Mutations in an antibody Fv modelled against TrmB

The starting design is an antibody Fv set against a largely helical face of TrmB, a sugar-specific transcriptional regulator from Halobacteria. All structures and outcomes here are computed rather than measured, with each effect inferred by comparing modelled interfaces.

Target, possibly a single domain of the protein: MDEETRAVLEEMPPSAKLVYKTLEYEGPLTQGELATESLLPSRTVRYALTTLTEEGVIEERLHIQDARKRLYSLSSEEHATADSDIAVDEPS

Starting design: VH: EVKLEESGGGLVQPGRSMKLSCVASGFNFEFRNMNWVRQSPEKGLEWIAQIRVGLGEDETYYSDSVKGRFTISRDDSKSSVYLQMKNLRSEDMGIYYCTWMGYRKSNWGQGTSVTVSS VL: DVVMTQTPLSLPVSLGDQASISCRSSQSLLRSSGINNLHWYLQKPGQSPKLLIHRASYRASGVPDRFSGSGSGTDFTLKISRVEAEDLGVYFCSQKSNYRYTFGGGTKLELK

Predicted starting complex, target first:
């Protein structure tokens, strides 16, 4: 966890920290999977995802198998490279 | 590809009303706090209003210069955010941008021009 | 309200020059966590603003390393080590506090 991400998380509500830690432990998840794994109400997960995405500490990608869904993961790609050729979509 | 497209600008007389629209695509609009920012030669960039995703109802915030005259709203089913402007003044003239201002990324539309003149 | 003051208002340069732009805030932007909520945008001619530097010193994705940001509290600086033609435009600093944003007045980087 880099210094900027740590500082941002320190100032967040417990529910947002829990969503972040759930993604850290479980890897990429949809909103529905996050609600299940974190034991938070769906509206709380939505609020947390909105805040975490705005802060840039998580990323949103199209789900590979179902384009109606979004997959959330930690922002692990904060190097100076604008183009990451690793993913199918443009994660960073 | 993220796109934000503003519309609804044009010429309006002082004291009249105008409604701006912004249509979004390329991200999960429901999970975004959206803003209006205007730009004029005299004042540069000026933040106007934000609509935030709340735990219950959405939360709205306004600059002091427009509070009580402007209303921001959204329709998630249309991926759209709106700015209702009432009692327009000459200082409201400018280019109005719809924007998502993330702390590590931002997305801005191309703007819609508002001219307040008799 | 947090007032953001940029200097200079206009910065004429030759290509290859170094450039330095100052931004000062009326209140400290340093948070208890140690980060500064100061951001830099570039608006190229005919375009909307684009994020360049976030939190005083972090380059946004795709921003060349000739751009660097520094400073803390109330005094911040954006530097361009070697100006290229694509760098011309208006630079704005901004801050966000209490869900409200304020912007500096802009610095126009232009050829002399």

Residues are numbered sequentially along each chain, not by an antibody scheme. Binder residues are marked heavy or light. Each mutant is made from the reference, the best design up to that point.

In CDR-H1, heavy F31 lies against target Q31, R46, L49 and Y72, heavy N28 hydrogen-bonds to target E60 and Y72, and heavy R32 forms a salt bridge with target E60. In CDR-H2, heavy V53 and L55 rest on the target helix carrying R46, Y47 and T50. Further along that helix, target E54 meets heavy N33, R52, W100 and Y103 and light K96. Heavy R104 and the light CDR-L1 and CDR-L2 loops face the acidic N-terminal helix of the target, around E4 and E11.

Mutant 1. With L to M at heavy position 55, M to R at heavy 101, S to L at light 33 and R to N at light 55 in place, predicted binding is much weaker than for the reference. The mutant has no reliable placement on the target, so its contacts are unknown. In the reference, light S33 hydrogen-bonds to target E11, which a leucine side chain cannot do, and light R55 forms salt bridges with target E4 and E55, which asparagine cannot supply. Heavy L55 lies on target Y47, while heavy M101 only grazes target E54. The lost polar partners are plausible causes, but the mutations cannot be separated.

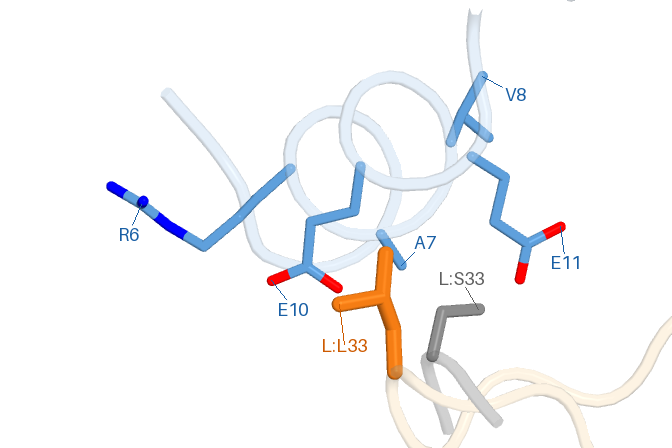
S to L at light position 33, overlaid on the reference pose near target A7, V8 and E11, with the old side chain gray, the new one orange and target residues blue. Only one of the repeated predictions is pictured each time, with dashes for its possible hydrogen bonds; some don't hold up in repeat predictions, and the text doesn't count them.

Mutant 2. When introduced into this binder, V to D at heavy position 53 is predicted to impair binding severely. Valine rests against target R46 and T50, and with aspartate no dependable pose emerges. An acid might seem a good partner for that arginine, but the site probably needs nonpolar contact, and partly burying a carboxylate is costly.

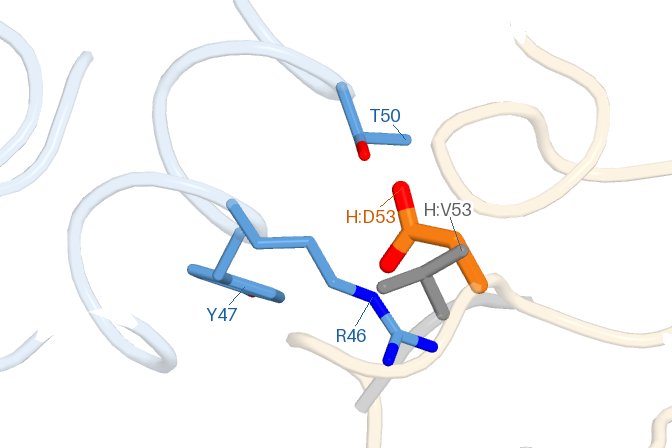
V to D at heavy position 53, overlaid on the reference pose beside target R46, Y47 and T50.

Mutant 3. Carrying R to Y at heavy position 32, the Fv is expected to be a far weaker binder than the reference. Arginine forms a salt bridge with E60, on a strand of the target, and the tyrosine mutant cannot be placed with confidence. Losing the positive charge is a likely cause, although the rigid ring may also fit poorly.

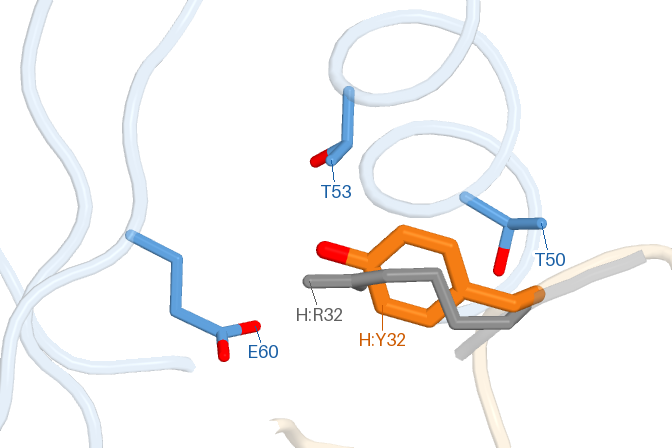
R to Y at heavy position 32, overlaid on the reference pose near target T50, T53 and E60.

Mutant 4. For the mutant with F to L at heavy position 27, R to H at light 31, R to G at light 55 and R to V at light 59, predicted affinity falls sharply. The pose is again uncertain. Heavy F27 only brushes target E60 and R70 in the reference, and light R59 has no lasting contact. Light R31, however, pairs with target E11, and light R55 with target E4 and E55. Stripping positive charge from the loops facing these glutamates may explain the fall, though no mutation is isolated.

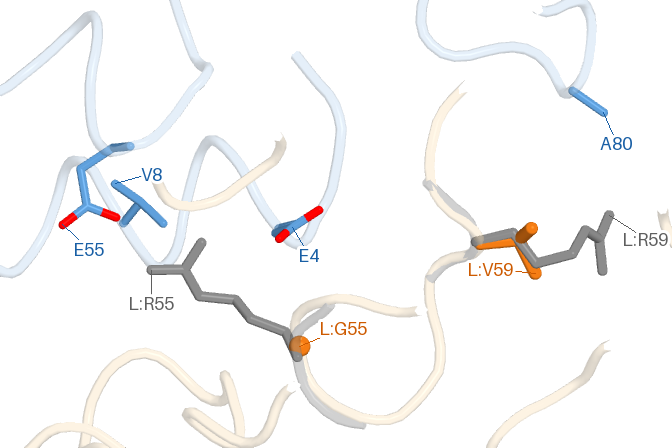
R to G at light position 55 and R to V at light 59, overlaid on the reference pose near target E4, V8 and E55.

Mutant 5. Here L to P at heavy position 55, G to E at heavy 56, R to K at heavy 104 and S to N at light 33 together raise predicted binding, and this mutant becomes the reference. Heavy P55 keeps the contact with target Y47, and light N33 keeps those with target A7 and E11. Heavy K104 stays against target G56 and reaches target E78, giving up the arginine's bonds to target E4, T5 and E55.

The pose shifts, and CDR-H2 now engages target R43 through the backbones of heavy G54 and E57 and a salt bridge from heavy D58. The new heavy E56 itself only skims that arginine. Hydrogen bonds from heavy F31 to target T50 and from light H54 to target E4 are lost, and light R31 sits less closely against target E11. The hold on target R43 may outweigh these losses, perhaps helped by proline stiffening the loop, but the credit belongs to the set.

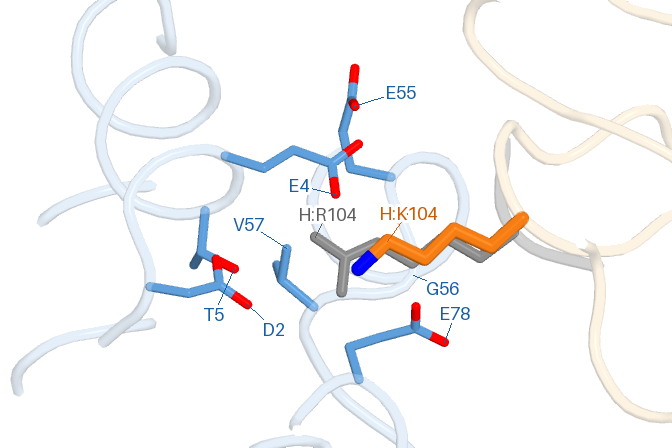
R to K at heavy position 104, with target E4, T5, E55, G56 and E78.

Mutant 6. On this prediction, Y to L at light position 58 would make binding little different, and the reference is retained. Tyrosine lies against target E4, which leucine hardly reaches. The ring's contact seems to contribute little.

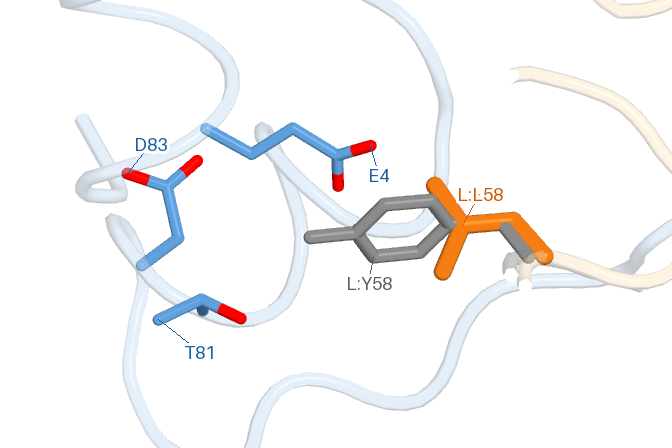
Y to L at light position 58, with target E4, T81 and D83.

Mutant 7. With V to Q at heavy position 53 in place, modelled binding is much weaker than for the reference. No trustworthy pose replaces the one in which valine sits on target R46 and T50. Glutamine is neutral, so the earlier aspartate result is unlikely to reflect charge alone. A longer, polar side chain also appears to suit this spot poorly.

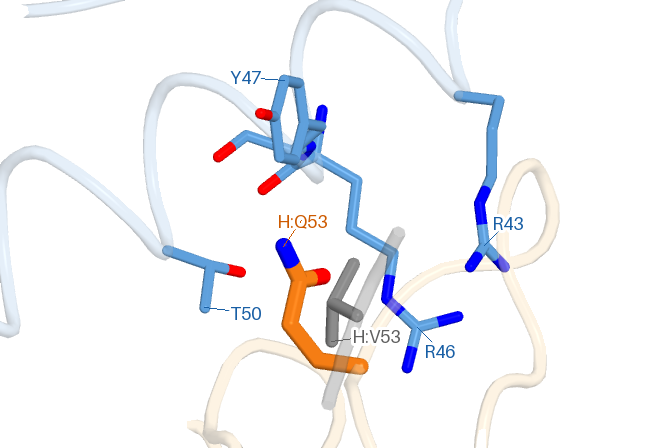
V to Q at heavy position 53, overlaid on the reference pose beside target R43, R46, Y47 and T50.

Mutant 8. When introduced into this binder, F to N at heavy position 31 improves predicted binding, and the mutation is carried into a new reference. Phenylalanine fills the space among target Q31, R46, L49 and Y72. Asparagine instead hydrogen-bonds to target Q31 and Y72, and the backbone bond to target T50 returns, while heavy Y103 loses some contact with target E54. The pocket has a largely polar lining, and an amide that satisfies it seems worth more than a larger hydrophobic ring.

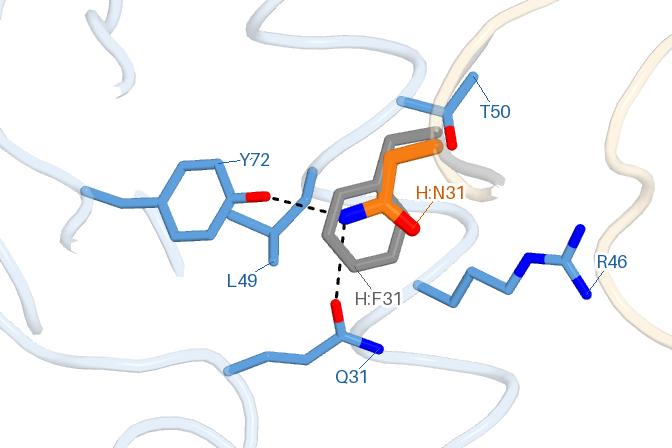
F to N at heavy position 31, with target Q31, R46, L49, T50 and Y72.

Mutant 9. Carrying V to A at heavy position 53, the Fv is predicted to bind far more weakly than the reference. Alanine makes only faint contact with target Y47 and T50 and no longer rests on target R46. Heavy P55 comes against target R43, but backbone hydrogen bonds are lost from heavy G54 and E57 to target R43 and from heavy E30 to target R46. Being nonpolar is evidently insufficient: valine's compact, branched shape probably seats the surrounding loops.

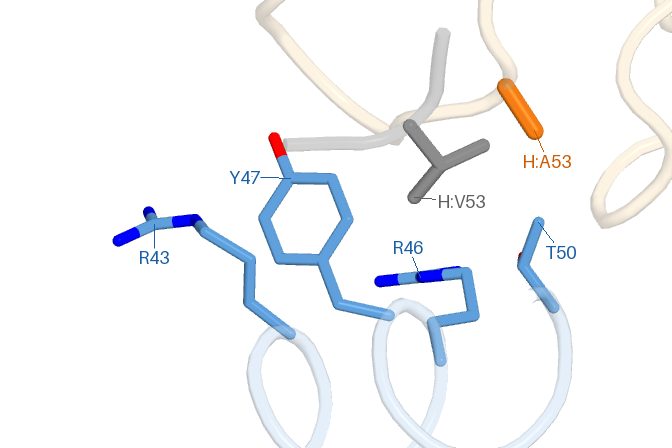
V to A at heavy position 53, with target R43, R46, Y47 and T50.

Mutant 10. For the mutant with N to D at heavy position 31, E to L at heavy 56, N to Y at light 33 and R to H at light 55, computed affinity drops steeply. Heavy D31 keeps the hydrogen bond to target Y72, loses those to target Q31 and T50, and puts a negative charge near target E60. Light H55 hydrogen-bonds to target E4 but lacks the arginine's salt bridges. Light Y33 leaves target E11 for target R6 and E10, and heavy L56 remains marginal to target R43. Charge repulsion and lost ion pairs could both contribute, in unknown shares.

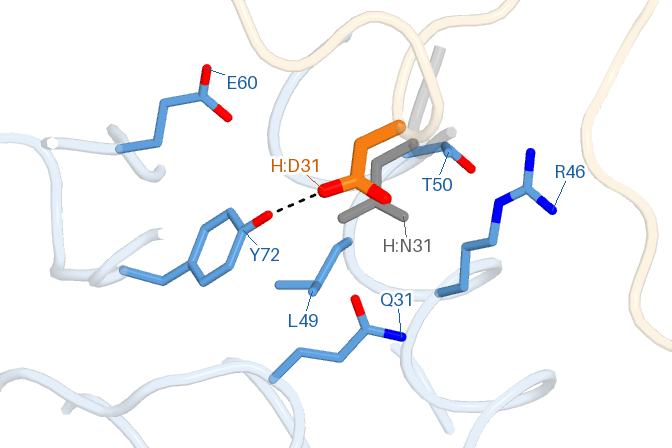
N to D at heavy position 31, with target Q31, T50, E60 and Y72.

Mutant 11. Here G to S at heavy position 102, K to M at heavy 104, R to G at light 55 and Y to H at light 101 greatly lower predicted binding. Light G55 gives up the contacts with target E4 and E55, and light H101 loses a faint one with target E54. Heavy M104 still lies on target G56, but without a charge. Heavy S102 settles against target E54 as heavy W100 leaves it, and heavy Y103 gains a hydrogen bond to target E4. These new contacts apparently cannot make up for the losses, which include positive charge beside an acidic surface.

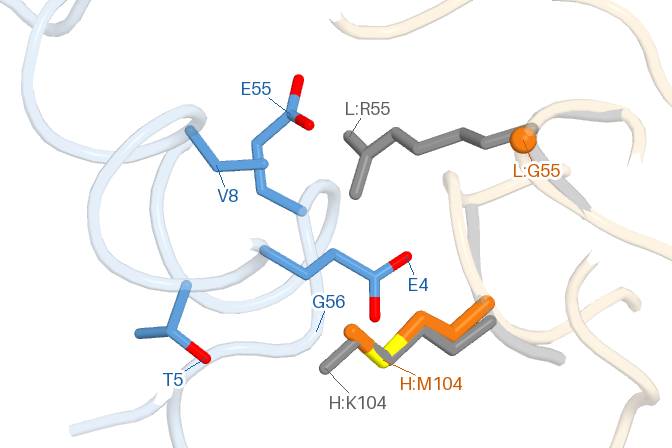
K to M at heavy position 104 and R to G at light 55, with target E4, E55 and G56.

Mutant 12. On this prediction, four heavy-chain mutations, F to V at position 27, R to L at 52, E to Q at 56 and E to P at 57, would make binding much weaker. Heavy V27 stays at the fringe of target E60 and R70, and heavy L52 forfeits the salt bridge with target E54. Heavy Q56 and P57 make no lasting contact, and the bonds from heavy G54 and D58 to target R43 and from heavy E30 to target R46 disappear. Proline restricts the backbone and may reshape CDR-H2, though its effect cannot be told apart from the lost arginine. New hydrogen bonds to the backbone of target E55 and G56 do not appear to compensate.

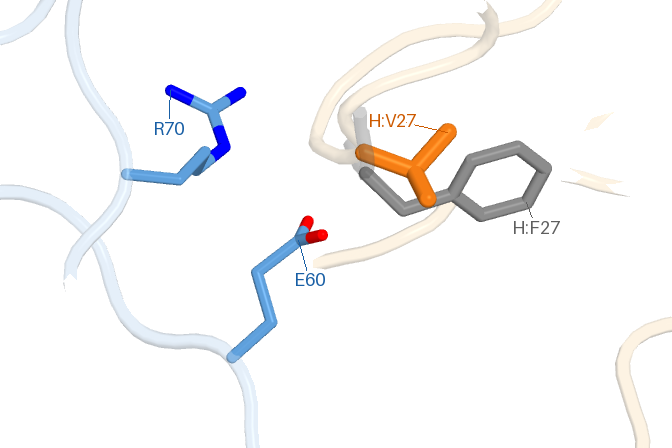
F to V at heavy position 27, with target E60 and R70.

Mutant 13. With I to L at light position 35 in place, predicted binding is about the same as for the reference, which stays. Leucine keeps isoleucine's contact with target A7 and adds one with target E4. Heavy Y103 regains contact with target E54, while light R31 loses its salt bridge with target E11. These changes may offset one another, or each may matter little.

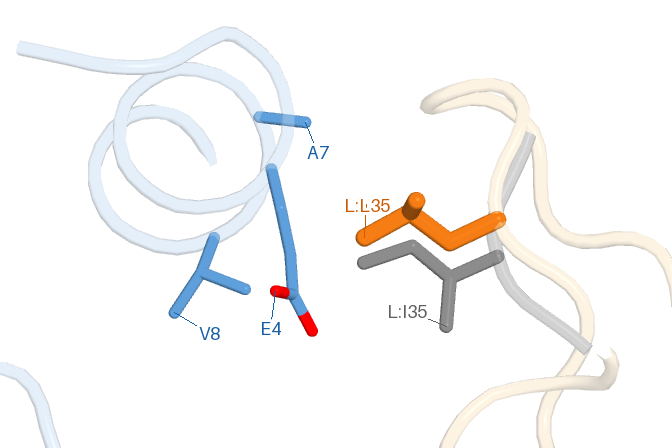
I to L at light position 35, with target E4, A7 and V8.

Mutant 14. When introduced into this binder, R to K at heavy position 32 has no clear effect on predicted binding, and arginine is kept. Lysine preserves the salt bridge with target E60. Taken with the tyrosine result, this suggests that the position needs a positive charge on a flexible side chain, which either residue can provide.

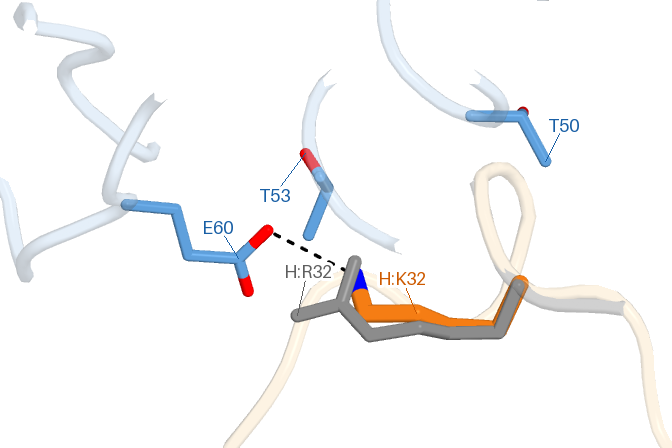
R to K at heavy position 32, with target T50, T53 and E60.

Mutant 15. Carrying F to Y at heavy position 27, G to S at heavy 54, Y to S at light 58 and Y to R at light 101, the Fv is expected to be a far weaker binder than the reference. Heavy Y27 remains peripheral, heavy S54 keeps the backbone bond to target R43, and light R101 even gains a salt bridge with target E54. Light S58 scarcely reaches target E4, heavy E57 loses its bond to target R43, and light I35 leaves target A7. These modest changes do not readily explain so large a drop.

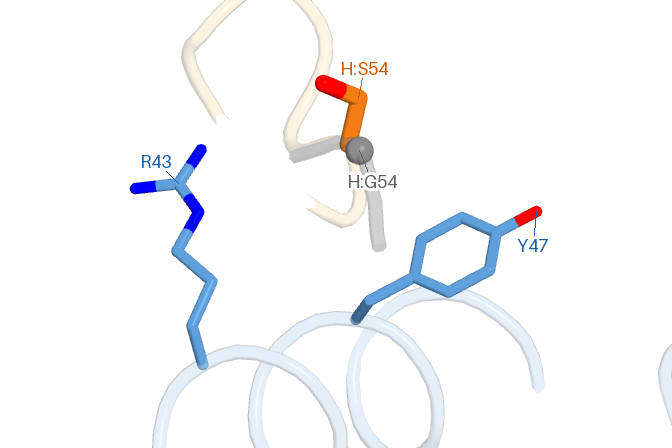
G to S at heavy position 54, with target R43 and Y47.

The best design overall is mutant 8, which is predicted to bind far better than the starting design and has a confidently modelled interface. It carries heavy N31, P55, E56 and K104 and light N33.

Final design: VH: EVKLEESGGGLVQPGRSMKLSCVASGFNFENRNMNWVRQSPEKGLEWIAQIRVGPEEDETYYSDSVKGRFTISRDDSKSSVYLQMKNLRSEDMGIYYCTWMGYKKSNWGQGTSVTVSS VL: DVVMTQTPLSLPVSLGDQASISCRSSQSLLRSNGINNLHWYLQKPGQSPKLLIHRASYRASGVPDRFSGSGSGTDFTLKISRVEAEDLGVYFCSQKSNYRYTFGGGTKLELK

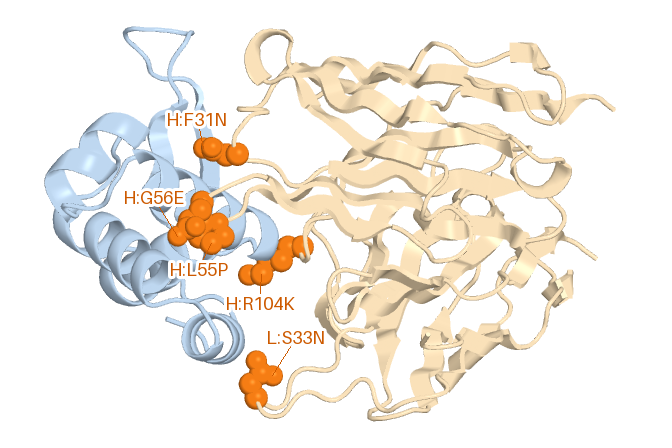
The whole final complex, with the target pale blue, the binder pale orange and the side chains that differ from the start as orange spheres.

The predictions favor a binder that matches this target's charges while fitting closely against its R43 to E55 helix. Single mutations give the firmest guidance. Heavy 53 favors valine against target R46 and T50, with aspartate, glutamine and alanine all costly. Heavy 32 favors arginine or lysine opposite target E60, rather than tyrosine. Heavy 31 favors asparagine over phenylalanine, bonding to target Q31 and Y72. Light 35 and light 58 each tolerate leucine.

Combined mutations give more tentative guidance. They favor a CDR-H2 whose backbone and heavy D58 engage target R43, a small polar residue at light 33 beside target E11, and positive charge at heavy 52 and light 55, facing target E54, E4 and E55. Every mutant lacking light R55 is predicted to bind much more weakly, although that residue is never changed alone. The changes to avoid, on these predictions, are removing those basic residues, placing an acid near target E60, and disturbing the seating of CDR-H2.